Residue replacements in a nanobody designed against a bacterial UspA domain-containing protein

The starting design was a 124-residue nanobody (VHH) that sat against a strand and neighbouring helices of a bacterial UspA domain-containing protein. All structures and outcomes described here were computed, and none was checked by experiment.

Target sequence: MRQAMFKKILYPTDFSAHSKQCIDYILRMQNCGVEEVVLLHVMDKRVVVYGSIMSDSALDEEMLIKECTETAEKKLNEMARIFQQAGIRTKTIARLGEPFAEILTVADEVDASLIVIGHRGHSTAEKLLLGSTAEKVVRKCKRPILLVR

Starting nanobody: QVQLQESGGGLVQAGDSLRLSCAASGRTSRVYTMGWFRQAPGKEREFVAGINLNVGKTHYADFVKGRFTISRDNVKNTVYLQMNSLKPEDTAVYYCAADRNWLVSRDEEDYNYWGQGTQVTVSS

Co-folded model of the target and the binder:
């Protein structure tokens, strides 16, 4: 039962340095029966909408999404190679949407046994103890969560 | 549910062109990637081409790059595979696949929705 809890890890990342701390912890859990890591990046639609409003162009929104898509692909593949070199089966997923909502949806879709998430992301103010995405996932998710501080 | 229907397969001569179509129906609002896989007799299913439906970013297997083109028509919820300069080695059943992942995967295990396949036969 305890080994089944670590079997399929969902690892949401915004590519921040704090979020990347999760990599080391997941690698250390390998002896606990980790069979697969599902890396997830959510391109935040609110950031894309805000960027297009600032530029006042629908064309700029399309270009921003395309650039974000290429960045997500590159960074997810780079991170996936770290787990693959450690011998862990790895799947990469990107979504466009609201980060906490997509994390919850993907956790159900892949039947994740554990979510490993950083407590902060790129936009977390220094005075906050917990980023808004992590707070909402912790509060709303019914699956086991490992919060990396 | 998402249903995928391939069409456009057939028997052609080496050097000919053929265009495959895959129409998606059902709950397609969160289908972000579609692609083509093929399976020749006695071989495993292999990736051919894939596309992100929203941004149009395409990916191709090395063996088909330059001869095949994947495209989309979002009004019809359809993707196409234009196959030019066909070779007898292209003979296979071609399968359409779709997924909710935003990024195209080359791994057949990552796709949740599949068509029934369309036969392409290229004679010498």

Residues were numbered sequentially along each chain, without an antibody numbering scheme. The binder's CDR3 residues R100 to L103 lay along target residues T92 to L96. In CDR2, V55 rested on target I65 and K66, while K57 and H59 engaged target E73. In CDR1, R30 paired with target E102. Each mutant was made from, and compared with, the best design so far, called the parent. All replacements were in the binder.

The first mutant combined R to V at position 100 with N to R at position 101. R100 had formed a salt bridge with target E109 and a backbone hydrogen bond with R95, while N101 had hydrogen-bonded to the target backbone at T92 and A94. The mutant was a far poorer predicted binder. It could not be placed reliably, possibly because a long arginine could not reproduce asparagine's close bonds to the strand.

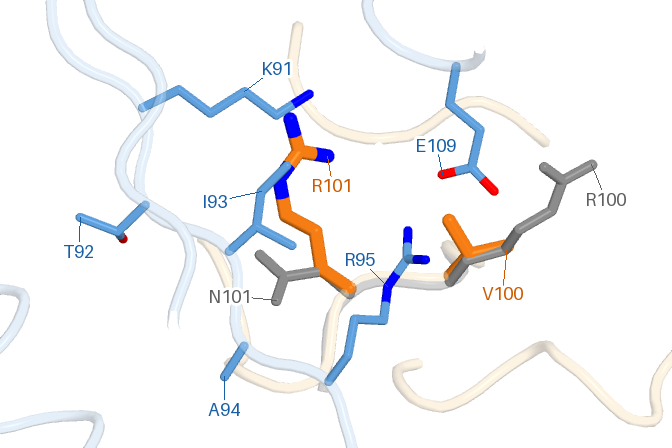
V100 and R101 laid onto the parent's pose near target T92, A94, R95 and E109, with old side chains gray, new ones orange and target residues blue. In every panel, a dashed line is a polar contact in that particular model; some don't hold up in repeat predictions, and the text doesn't count them.

Next came Y to I at position 32 and L to G at position 103. Y32, in CDR1, had no consistent partner, whereas L103 had packed against target E73 and A94. Predicted binding was much poorer, and no dependable pose emerged. Glycine may have both removed packing and loosened the loop, although the two replacements were not separated.

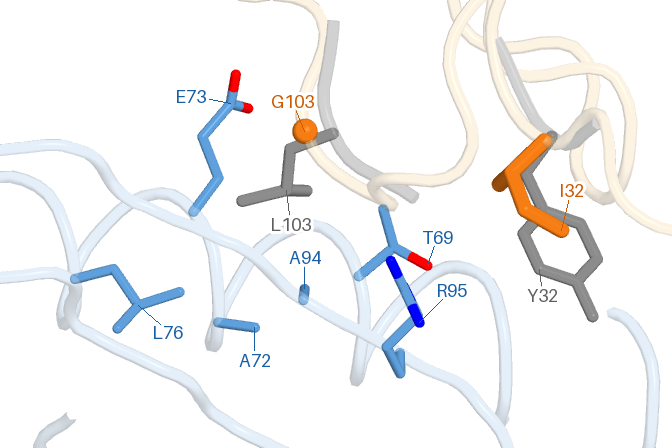
I32 and G103 superimposed on the parent's pose, with target E73, A94 and R95.

Y to L at position 32 was paired with V to I at position 55. Of the old residues, only V55 had steadily touched the target, at I65 and K66. The result was a poorer predicted binder. L32 grazed target R95, and I55 lay on target K66 and T69. Binder R30 lost its salt bridge and W102 its contact with target I65, suggesting an unfavorable shift in seating.

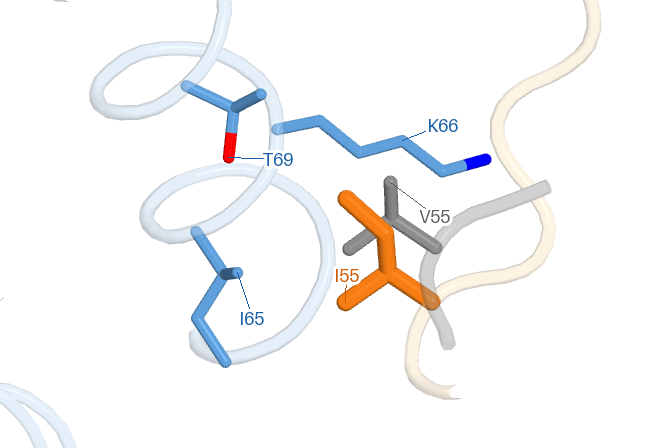
V to I at position 55, beside target I65, K66 and T69.

Another mutant carried R to M at position 30 and L to V at position 103. R30 had bridged to target E102 near the like-charged R95, and L103 had rested on target E73 and A94. This was a far poorer predicted binder. Its placement was uncertain, so contacts could not explain the decline.

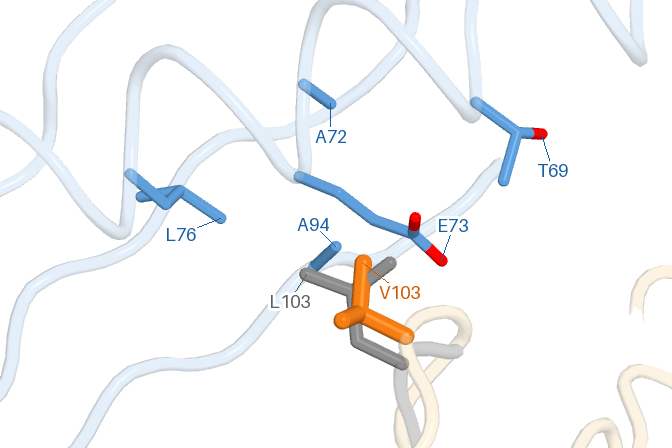
L to V at position 103, among target T69, E73, L76 and A94.

L to D at position 103, made alone, again altered the side chain lying against target E73 and A94. It gave a much poorer predicted binder with no reliable pose. Aspartate probably sacrificed nonpolar packing while bringing a negative charge toward the target glutamate.

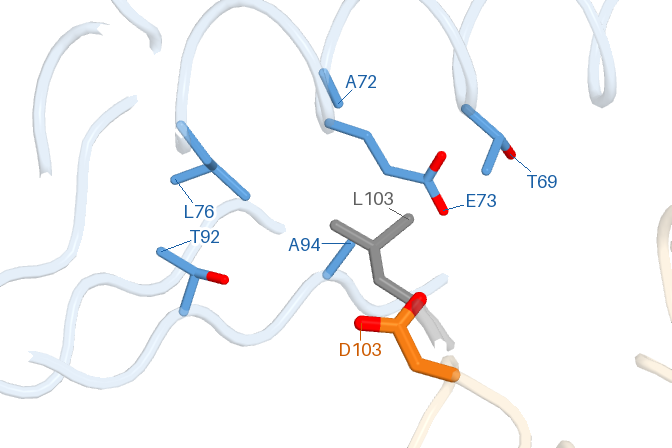
L to D at position 103, near target E73, L76, T92 and A94.

R to W at position 100 and N to W at position 101 replaced the partners of target E109 and of the T92 and A94 backbone. The mutant was a far poorer predicted binder, and its pose was unresolved. Two adjacent indole rings may have been hard to accommodate against the strand.

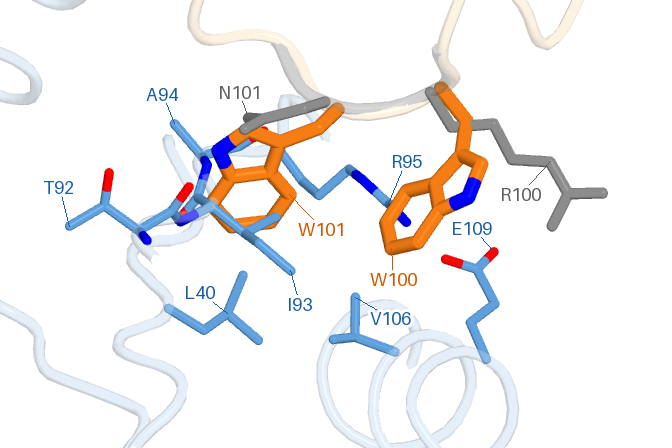
W100 and W101 laid onto the parent's pose, with target T92 to R95 and E109.

L to F at position 103 was combined with D to L at position 110. L103 had contacted target E73 and A94, while D110, also in CDR3, had only brushed target K91. A much poorer predicted binder resulted. Yet F103 additionally reached target A72 and L76, L110 lightly touched target K91 to I93, and binder D107 and E109 gained salt bridges with K91. Binder N101 lost its bond to target T92, hinting that the larger ring disturbed the loop's fit.

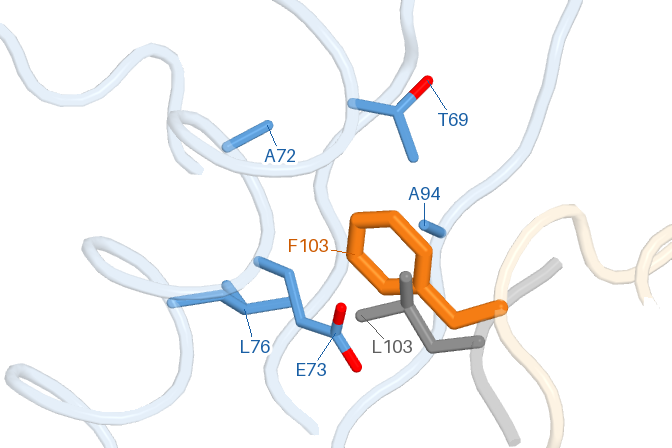
L to F at position 103, with target A72, E73, L76 and A94.

N to G at position 101 and L to Y at position 103 changed the residues that had bonded to the target strand and packed on target E73 and A94, respectively. Predicted binding was far poorer, with no trustworthy placement. Either the missing amide or the added bulk could have been responsible.

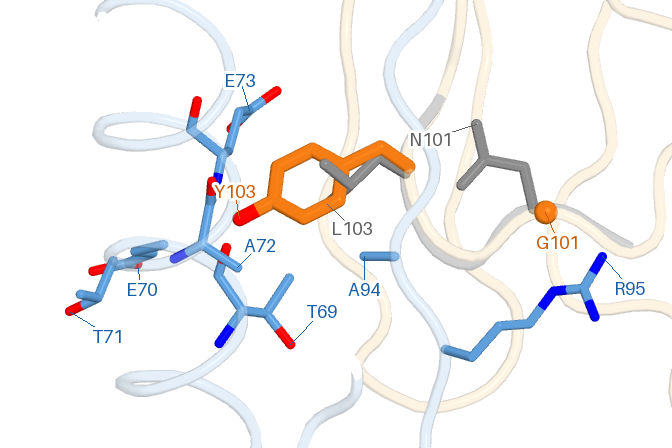
G101 and Y103 superimposed on the parent's pose, near target T69, E73 and A94.

R to Y at position 100 came with N to I at position 101, replacing the side chains that had engaged target E109 and the strand backbone. This mutant was a far poorer predicted binder and lacked a dependable pose. One likely cause was that isoleucine's side chain could not form hydrogen bonds.

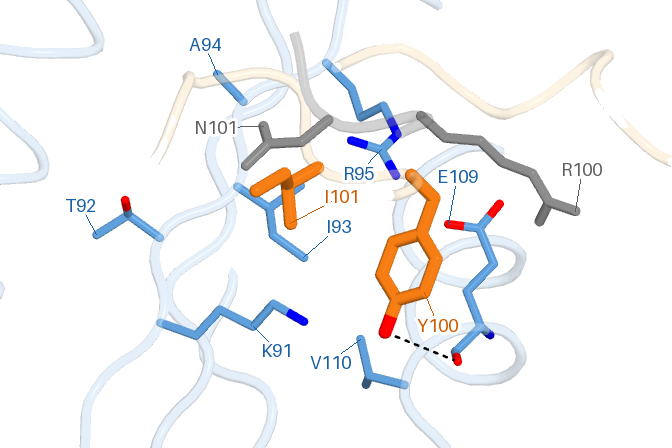
The replacements Y100 and I101, beside target T92 to R95 and E109.

R to Y at position 100 was then made alone, where arginine had contacted target R95 and E109. The mutant was about as good a predicted binder as the parent. Y100 kept the backbone hydrogen bond to R95 and packed against both residues. The salt bridge therefore appeared dispensable, which pointed to the loss of binder N101 as the preceding mutant's problem.

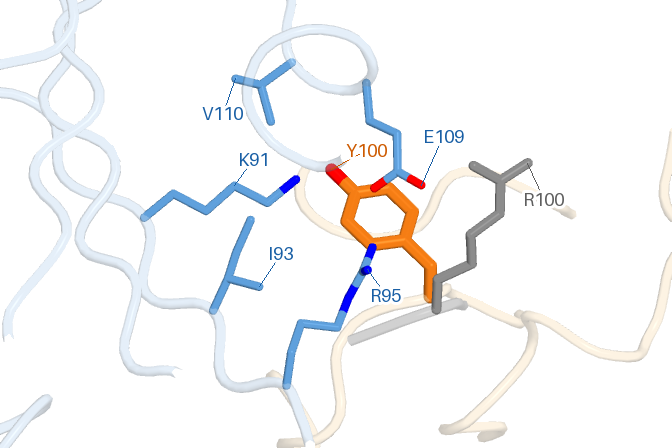
R to Y at position 100, with target I93, R95 and E109.

R to I at position 100 and L to V at position 103 altered the residues facing target R95 and E109, and E73 and A94, respectively. The pair made a much poorer predicted binder. I100 retained the backbone bond and packed on target I93 and E109, but V103 no longer reached target A94. Despite new contacts elsewhere, binder K57 lost its salt bridge and V55 left target I65. Since position 100 had tolerated tyrosine, the shorter valine was the likelier cause.

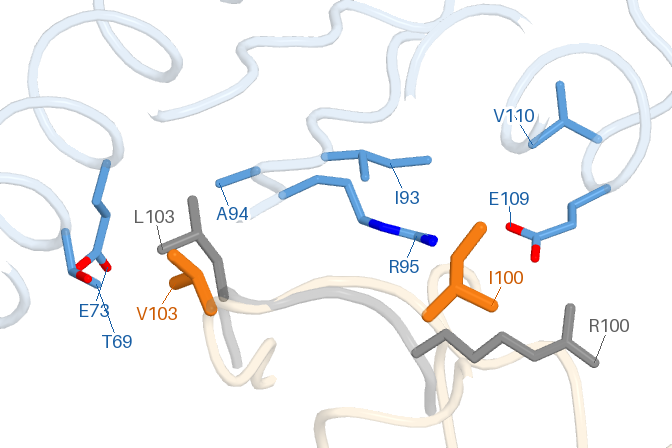
The replacements I100 and V103, with target E73, I93, A94, R95 and E109.

L to M at position 103 put an unbranched nonpolar chain where leucine had met target E73 and A94. The mutant was a far poorer predicted binder and could not be positioned with confidence. Hydrophobicity alone thus seemed insufficient, and leucine's shape probably mattered.

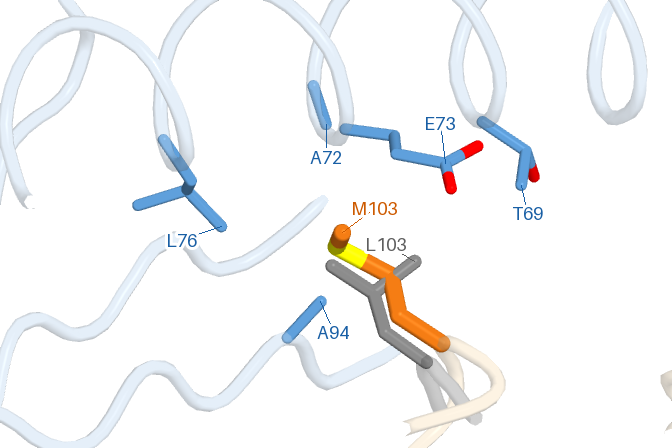
L to M at position 103, among target T69, E73, L76 and A94.

R to G at position 30 removed the side chain that had paired with target E102 close to R95. Predicted binding was essentially unchanged, and the parent was retained. G30 made no persistent contact. Relief of repulsion from R95 may have offset the lost attraction.

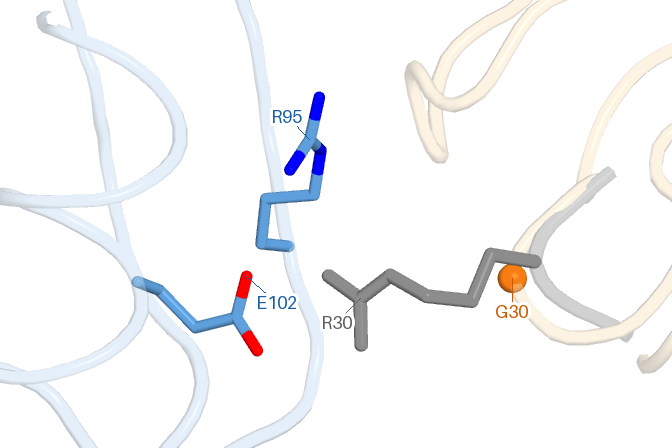
R to G at position 30, near target R95 and E102.

D to L at position 110 was made alone, where aspartate had only grazed target K91. This was a better predicted binder and became the parent. L110 packed on target K91 and I93, while binder D107 and E109 formed salt bridges with K91. Leucine probably suited the nonpolar surface offered by the isoleucine and the lysine's carbon chain. The result also implicated F103 in the earlier decline of the mutant carrying both replacements.

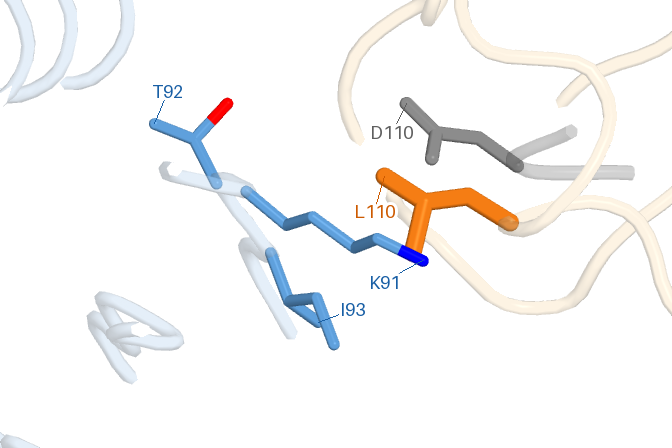
D to L at position 110, beside target K91, T92 and I93.

On this parent, R to L at position 100 was combined with W to L at position 102. R100 had bridged to target E109 while lying against the like-charged R95. W102 had packed on target M43, I65, T69, A94 and L96 and hydrogen-bonded to T69. The mutant was a better predicted binder, and both replacements were carried forward. L100 lay on target R95, and L102 touched target M43, A94 and R95, preserving a backbone-to-backbone bond with A94. Binder L103 gained contact with target T92 and binder N112 with target E109, although H59 lost its hydrogen bond. Less repulsion or a closer fit to the strand may have helped, but neither replacement was isolated.

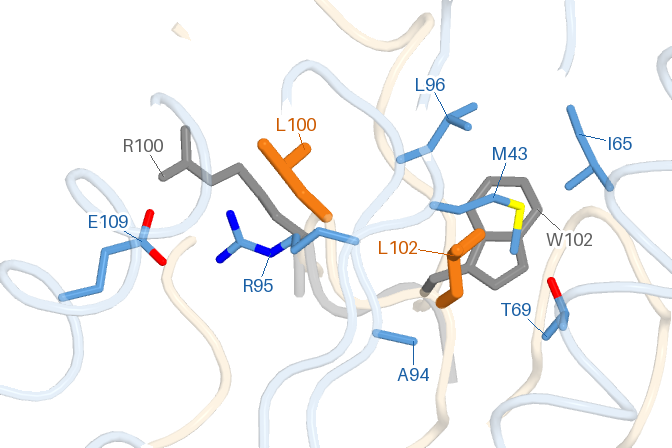
The replacements L100 and L102, with target M43, T69, A94, R95 and E109.

N to S at position 54 accompanied L to W at position 110. N54, in CDR2, had skimmed target E62, I65 and K66, and L110 had packed on target K91 and I93. The outcome was a far poorer predicted binder. S54 brushed only target I65, while W110 extended its packing to target V38 and V110. Binder D107 stopped packing on target K91, and binder N112 lost its contacts with target E109. The indole may have displaced its neighbours, though an effect of the serine could not be excluded.

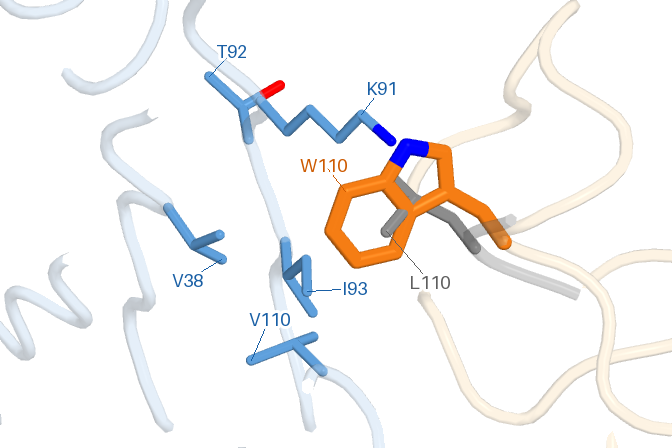
L to W at position 110, among target V38, K91, I93 and V110.

The best design overall carried R to L at position 100, W to L at position 102 and D to L at position 110. It was a far better predicted binder than the start, with an interface modelled at moderate confidence.

Final nanobody: QVQLQESGGGLVQAGDSLRLSCAASGRTSRVYTMGWFRQAPGKEREFVAGINLNVGKTHYADFVKGRFTISRDNVKNTVYLQMNSLKPEDTAVYYCAADLNLLVSRDEELYNYWGQGTQVTVSS

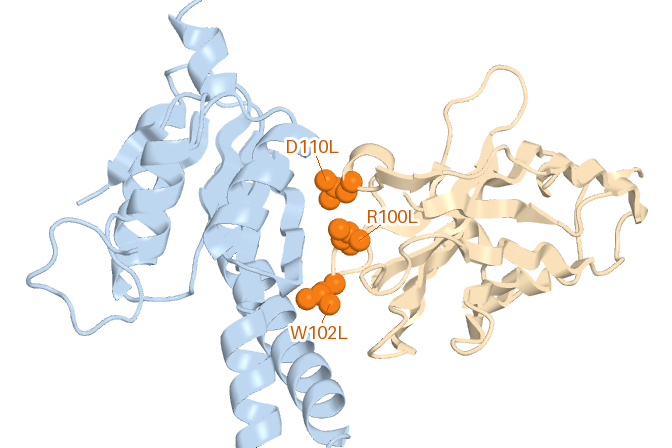
The whole final complex, with the target pale blue, the binder pale orange and side chains differing from the start as orange spheres.

Overall, the predictions favored a CDR3 lying along target K91 to R95. They preferred asparagine at binder position 101, bonding to the strand backbone, and leucine at 103, against target E73 and A94. Medium-sized nonpolar side chains suited position 110 and, as a pair, positions 100 and 102. Salt bridges from binder K57 to target E73, and from binder D107 and E109 to target K91, flanked this core, whereas the arginines at binder positions 30 and 100 appeared dispensable. The predictions argued against replacing N101 or L103, even with methionine at 103, and less certainly against tryptophan at 110 or the pairing of L32 with I55.